A nanobody against an acyl carrier protein

How does a binder hold a surface where greasy side chains lie among acidic ones? It has to cover the nonpolar patches closely without stranding a charge away from water or a partner. That is the problem posed by this site on an acyl carrier protein from Desulfovibrionaceae, where helices and the loops beside them present methionine, leucine and alanine, bordered by aspartate and glutamate. The binder is a nanobody of 114 residues. Every structure here is a computed model, and every effect on binding is judged from those models rather than measured.

The target sequence: MQQKTPEEFLQFLADVLMYDEAPLAMQEPFPALVFDSTGKLMLAAAVEQEYGFSLSLDDLVSCRTPGEVYELINKRA

The starting nanobody: QVQLVETGGGLVQPGGSLRLSCTASGFVFRIKAVTWYRQAPGKQRELVAVILYKFDSTNYTDSVRGRFTISRDNTKNMVYLQMNSLKPEDTAVYYCNVNRGDSWGQGTQVTVSS

Structure prediction before any mutation:
């Protein structure tokens, strides 16, 4: 399970969240409607498939930016 | 466009099971994800389960985890929600949704009552 680069991770997020209106950025907040509870559940599902560990909605509630999600994933991988 | 029809709802006793179906038509090759939601009277529509096609993966809210299973049959363009160990609090109209879209069907009523 190789760690994604930041650029690869942003593309992974865009694919998972079905967001193509603007580029996501590691240090910018998610657009609010993009990272709602549905988006978090979809992300957790994709992470389990890609990395082999489980995230809950509670794990993701404190994440405001793609960078915070990236750090969370890398600490658990 | 993709159109969805929900079926399979009904009246069931606590502890019972139902299988809901979400039948897709139209441009079905554009489906990347299907989500089940539910809405009880007087409450907001709430998330239940998701299946992501690209990642071949599923997930559930905590209230249904271990009791509900989402799956798909691409040959029939159907997504299922198998609901086991049903509780009165599962009573709601259940909706499926494609690709986080704004279009909603009529839903299918699930009633769990003795």
């Amino acid at each position: 399970m190789q760690q994604k680069t930041p650029e690869e991770f942003l593309q992974f997020l865009a694919d998972v969240l079905m967001y193509d209106e603007a580029p996501l950025a590691m240090q910018e907040p998610f657009p609010a409607l993009v990272f709602d509870s549905t988006g978090k559940l979809m992300l957790a599902a994709a992470v389990e498939q890609e990395y082999g560990f489980s995230l809950s909605l509670d794990d993701l509630v404190s994440c405001r930016t793609p960078g915070e999600v990236y750090e969370l994933i890398n600490k658990r991988a | 466009q993709v159109q969805l029809v929900e079926t399979g709802g009904g009246l069931v006793q606590p502890g019972g099971s139902l299988r809901l179906s979400c039948t897709a038509s139209g441009f079905v090759f554009r489906i990347k994800a299907v989500t089940w939601y539910r809405q009880a009277p007087g409450k907001q529509r709430e998330l239940v389960a998701v299946i992501l096609y690209k990642f071949d993966s599923t997930n559930y809210t905590d209230s249904v985890r271990g009791r509900f299973t989402i799956s798909r049959d691409n040959t029939k363009n159907m997504v299922y929600l198998q609901m086991n160990s049903l509780k009165p609090e599962d009573t709601a109209v259940y909706y499926c949704n494609v690709n986080r879209g704004d279009s909603w069907g009529q839903g299918t009523q699930v009633t769990v009552s003795s």

Residues are numbered sequentially along each chain, not by an antibody scheme. In the starting model, the nanobody's framework residues Y37 and L47 meet the target helix around T38. Its CDR2 loop lies along target L41, M42, A45 and A46, with binder K54 forming a salt bridge to target D15, while CDR3 reaches the target loops at M18 and D36. Each variant carries one or two swaps, always in the binder, and is compared with the incumbent, the best design up to that point.

Will the target be bound less tightly after F55I and R100S? Yes, far less tightly, by prediction. In the starting design, F55 of CDR2 rests against target F12, V16 and A46. R100 of CDR3 lies over target M18 and M42, hydrogen bonds to the backbone of L17 and V34, and forms a salt bridge with D36. The variant cannot be placed reliably on the target. Serine has neither arginine's reach nor its charge, and isoleucine lacks the broad ring, so either swap could be responsible.

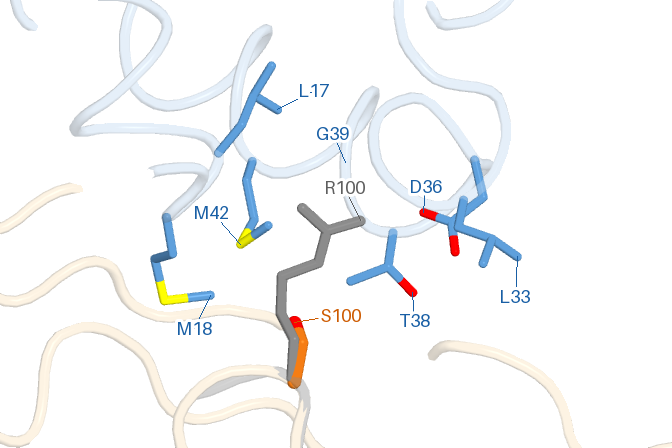
R100S near target L17, M18, D36 and M42, with the old side chain in gray, the new one in orange and target residues in blue. Each close-up shows one of several predicted models, with close polar atoms joined by dashes; the text goes by what most predictions agree on, which may be fewer bonds.

Does the S57A variant bind the target more tightly than the incumbent does? Yes, the model has it binding more tightly. S57 in CDR2 touches target A45 and Q49 and hydrogen bonds to the backbone of A45. Alanine gives up that bond but keeps both neighbors. A helical backbone is already largely satisfied by its own hydrogen bonds, so the hydroxyl may earn too little to pay for leaving water. S57A is carried forward.

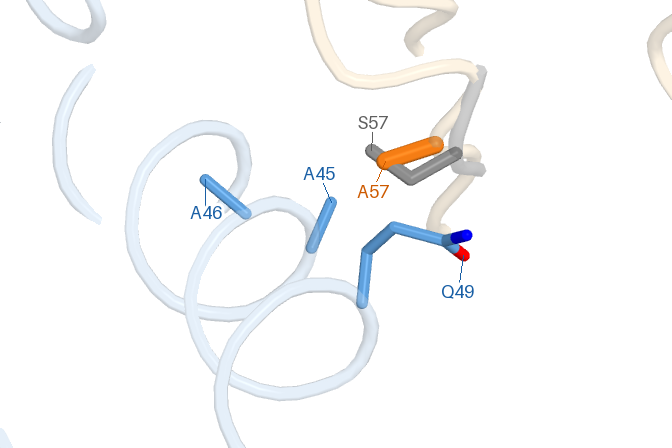
S57A beside target A45, A46 and Q49.

With A57V, would the binder hold the target more firmly? No, it is expected to hold less firmly. Valine touches the same target residues as alanine, A45 and Q49, but nearby binder F55 loses contact with target A46. The branched side chain probably props the loop away from the helix. Alanine stays.

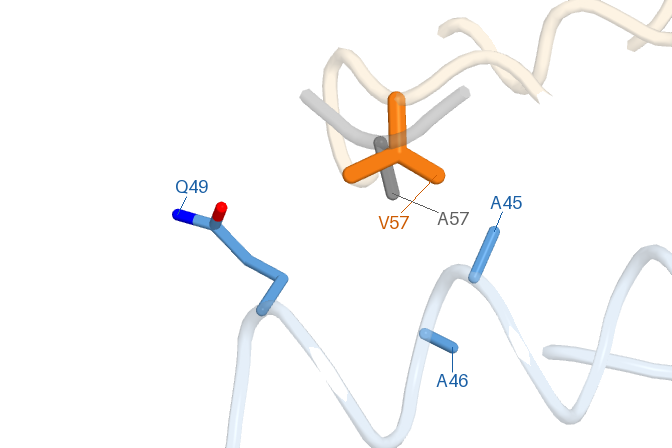
A57V with target A45, A46 and Q49.

Will the predicted grip loosen after T35W and L52A? Yes, by a large margin. T35 of CDR1 only grazes target T38 and M42, while L52 of CDR2 sits against M42. With both swaps, no dependable complex emerges. Tryptophan may be too large for the space and alanine may leave the methionine uncovered, but the pair does not tell us which matters more.

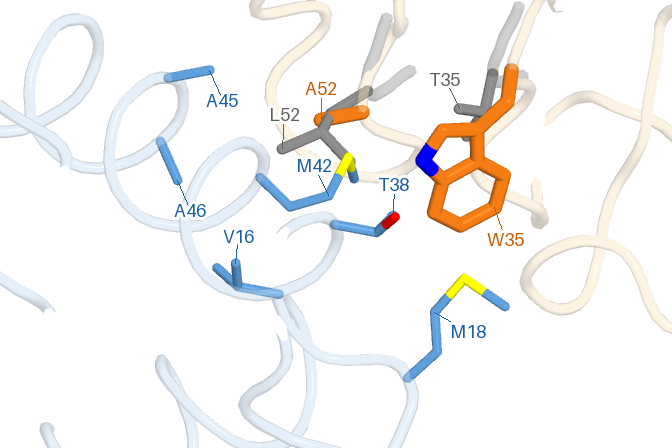
L52A and T35W around target T38, M42 and A46.

Does the V50E variant bind more tightly than the incumbent? No, its computed binding is much weaker. V50 of CDR2 nestles against target L41 and M42, in the nonpolar middle of the site, and the glutamate variant finds no convincing position on the target. A carboxylate here would have to shed water with nothing to pair with, which is the likely cost.

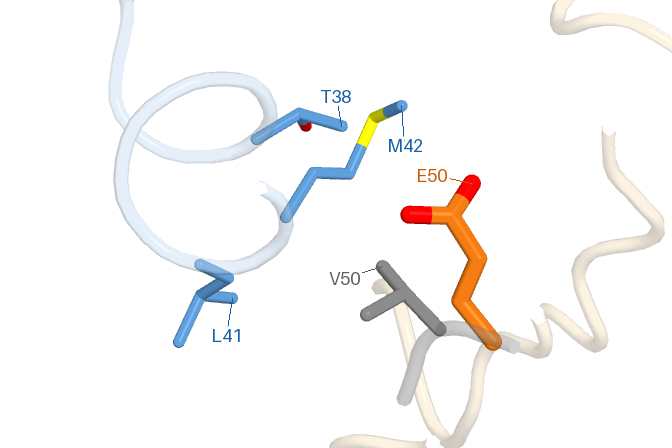
V50E facing target T38, L41 and M42.

Given V50R and F55Y, would the binder hold on more firmly? No, far less firmly in the prediction. The incumbent has V50 against target L41 and M42, and F55 against target F12, D15, V16 and A46. The variant's placement is too uncertain for new contacts to be read. Arginine may suffer as glutamate did, by bringing a long, charged side chain into a greasy spot, though tyrosine's added hydroxyl could also contribute.

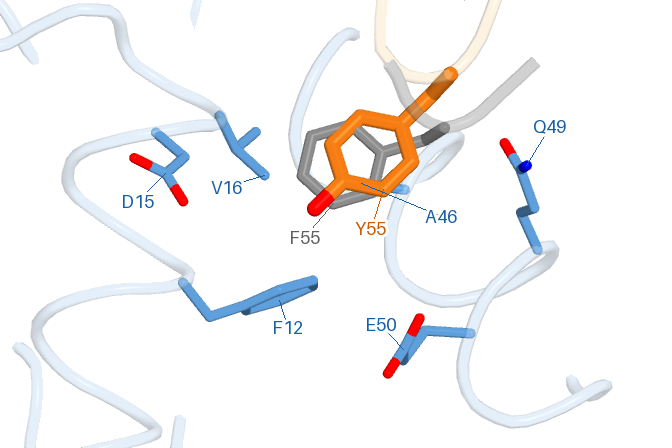
F55Y among target F12, D15, V16 and A46.

Will the target be held less tightly after N59I? Yes, the modelled hold is much weaker. N59 of CDR2 lies against target L41 and A45 and hydrogen bonds to the backbone of L41. Isoleucine keeps the same neighbors but has no polar group for that bond. Its branched, greasy shape may simply fit poorly, even with nonpolar residues beside it.

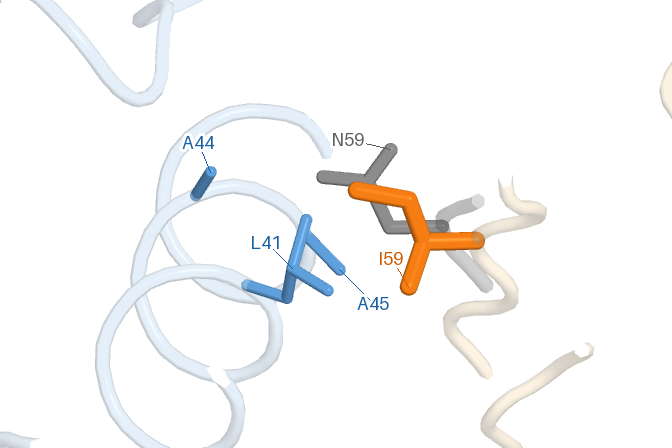
N59I next to target L41, A44 and A45.

Does the N59D variant bind more tightly than the incumbent? Yes, it is predicted to. Aspartate stays against target L41 and A45, yet it too loses the backbone hydrogen bond, and it puts a negative charge near target E48. These contacts do not explain the gain. They do suggest that losing the bond is not enough to account for isoleucine's result, and that a compact polar shape matters more. N59D joins S57A in the incumbent.

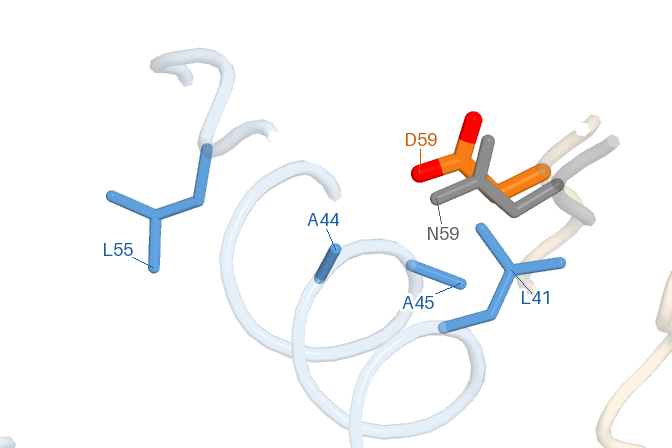
N59D with target L41, A44, A45 and L55.

With K32R, would the nanobody grip more firmly? No, the computed grip is far weaker. K32 of CDR1 leans on target M18, and with arginine in its place the model settles on no trustworthy arrangement. The swap keeps the positive charge and a long side chain, and the old contact offers no clear reason for so large a drop.

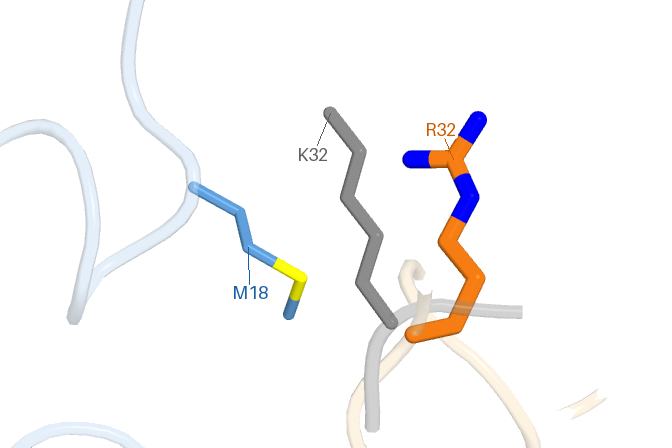
K32R near target M18, with the variant laid onto the earlier design's pose.

Will binding weaken after D56V? No, it is predicted to stay about the same. D56 of CDR2 makes only glancing contact with target Q49, and valine does likewise. Trading a charge for a nonpolar group probably matters little because this side chain is hardly part of the interface. The incumbent keeps D56.

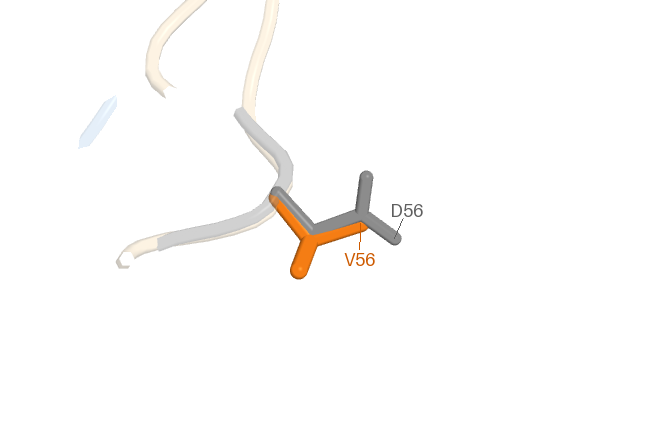
D56V, with no target residue close enough to be drawn.

Does the variant with F55M and R100K bind more tightly than the incumbent? Yes, more tightly according to the model. Methionine at 55 keeps target F12 and A46, leaves D15 and V16, and picks up Q49. Lysine at 100 preserves arginine's salt bridge with target D36, its contacts with M18 and M42, and its hydrogen bond to the backbone of V34. It trades the backbone bond to L17 for one to L33 and also touches T38. Unlike the earlier isoleucine and serine, this pair retains both nonpolar reach at 55 and a long cation at 100, which may explain the difference. Neither swap can be credited alone, and both are carried forward.

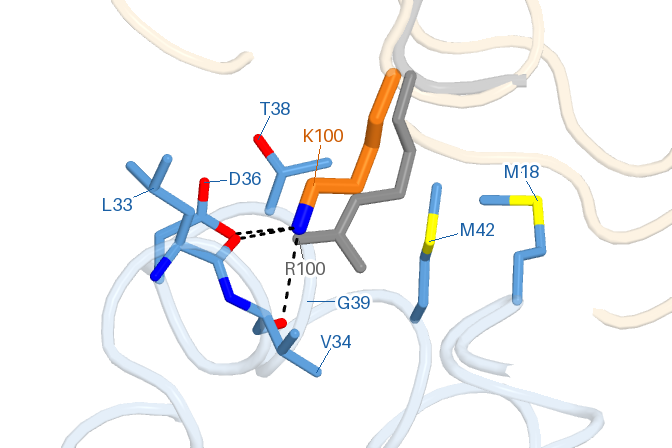
R100K among target M18, L33, V34, D36, T38 and M42.

Given A33M and L52D, would the binder hold the target more firmly? No, it is expected to hold much less firmly. A33 of CDR1 touches target M18, and L52 covers target M42 and A46. The variant yields no credible complex. Aspartate on that nonpolar surface is a plausible cause, as is crowding from the longer methionine, and the two cannot be separated.

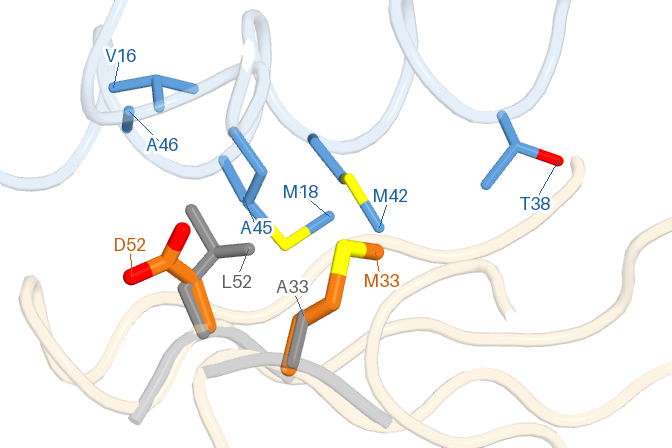
L52D and A33M near target M18, M42 and A46, with the variant laid onto the earlier design's pose.

Will the target be bound less tightly after D59H? Yes, predicted binding falls sharply. Histidine keeps target L41 and A45, adds A44, and removes the like charge beside E48. On paper that looks helpful, so the contacts do not account for the loss. As with isoleucine, a bulkier side chain may sit badly where asparagine and aspartate fit.

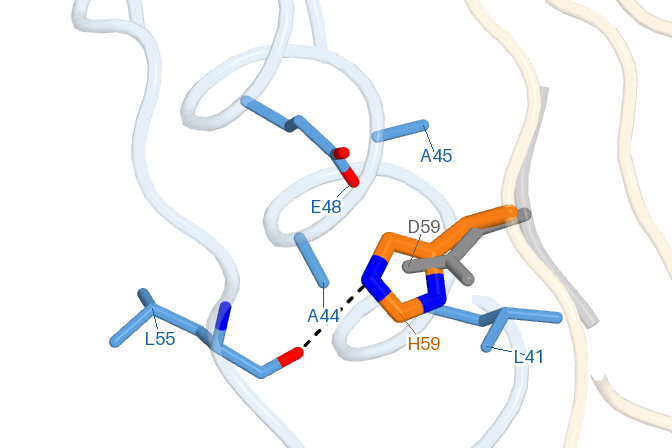
D59H beside target L41, A44, A45 and E48.

Does the variant with D59M and N99E bind more tightly than the incumbent? No, far less tightly in the model. In the incumbent, D59 rests on target L41 and A45, and N99 of CDR3 on target M18. After the swaps, the binding position is uncertain. Methionine would fit the pattern of larger residues faring poorly at 59, but glutamate also adds a negative charge facing an acidic target, so the blame cannot be assigned.

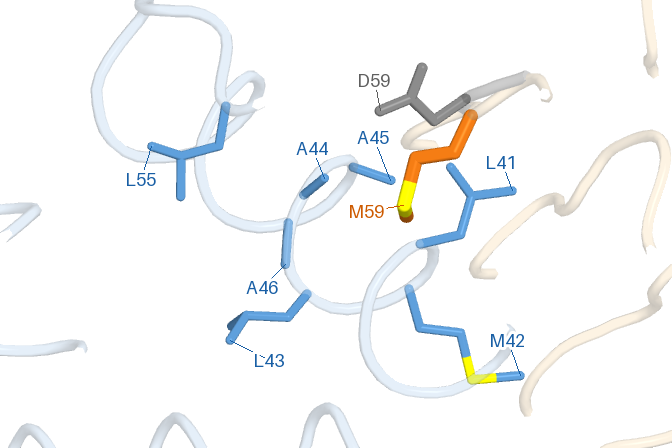
D59M along target L41, A44 and A45, with the variant laid onto the earlier design's pose.

With A57V, now alongside D59, M55 and K100, would the binder hold on more firmly? No, the prediction is a far weaker hold. A57 still sits against target A45 and Q49, and this time the valine variant cannot be positioned with any assurance. Valine has lost to alanine in both settings, which suggests there is little spare room against this helix.

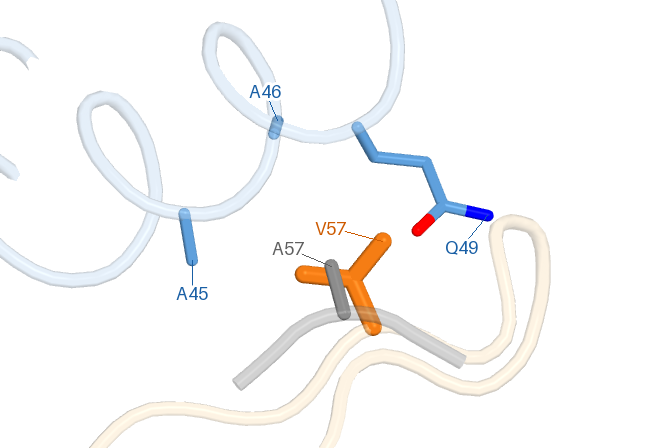
A57V in the later incumbent, near target A45, A46 and Q49.

Will the grip slacken after L52W and T58F? Yes, the computed loss is large. L52 lies on target M42 and A46, while T58, also in CDR2, just brushes target A45. With the aromatic pair, the model offers no reliable fit. Both rings are largely nonpolar, so bulk or a distorted loop is the likelier trouble, though neither swap is tested alone.

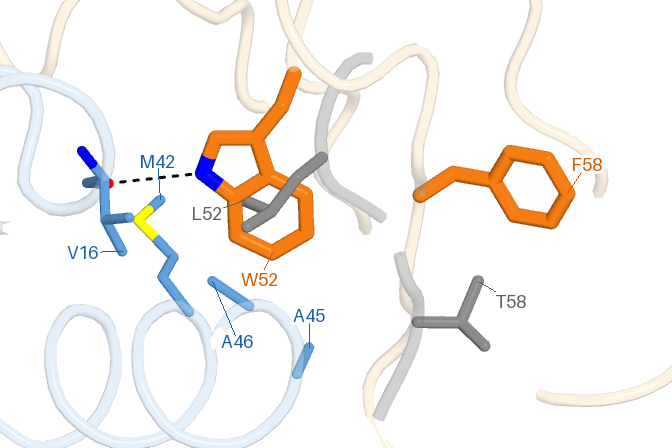
L52W and T58F near target V16, M42, A45 and A46.

Does the variant with F29S and K32R bind more tightly than the incumbent? Yes, tighter binding is predicted. Arginine at 32 keeps lysine's contact with target M18 and adds a salt bridge to target D20. Position 29, also in CDR1, has no steady contact with the target as either phenylalanine or serine. The bridge is a tempting explanation, but K32R alone fared far worse earlier. S29 may let the loop present the arginine differently, or the intervening F55M and R100K may matter. Both swaps are kept.

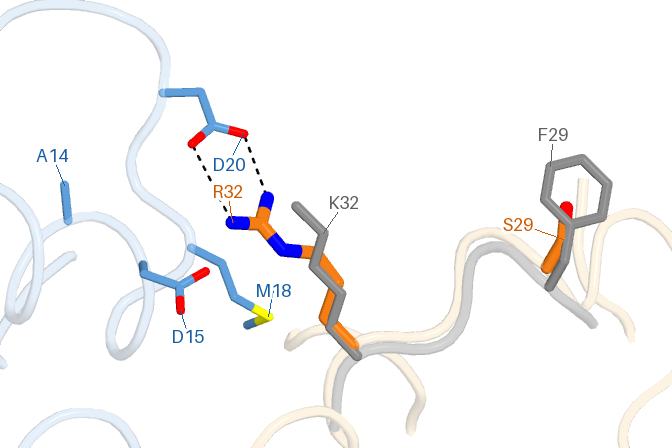
K32R and F29S, with target D15, M18 and D20.

That variant is the best design overall, carrying F29S, K32R, F55M, S57A, N59D and R100K. Its modelled interface is confident, and it is predicted to bind far better than the starting nanobody.

The final sequence: QVQLVETGGGLVQPGGSLRLSCTASGFVSRIRAVTWYRQAPGKQRELVAVILYKMDATDYTDSVRGRFTISRDNTKNMVYLQMNSLKPEDTAVYYCNVNKGDSWGQGTQVTVSS

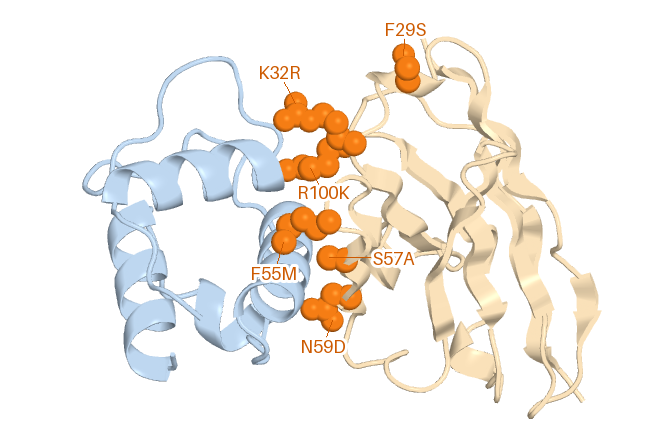
The whole final complex, with the target in pale blue, the binder in pale orange and the side chains that differ from the start as orange spheres.

What does this target want from a binder? The predictions favor medium-sized nonpolar side chains over target L41, M42 and A46, supplied by binder L47, V50 and L52, with binder Y37 hydrogen bonding to target T38. Flexible methionine at binder 55, which arrived together with K100, suits the surface from target F12 to Q49. Against target A45, the models prefer tiny alanine at binder 57 and a compact polar residue at 59, aspartate above all. Around the edge they favor long positive side chains: binder K54 for target D15, K100 for D36 and the nearby loop backbone, and R32 for D20, the last only in the company of the other final swaps.

The predictions argue against charge at binder 50, valine at 57, and bulkier residues at 59. Variants that replace L52 or shorten residue 100 to serine also fare badly, though always with a second swap present. Binder 56 appears tolerant, at least of valine. Overall, the models favor a closely fitted nonpolar center with positive charges reaching the acidic rim.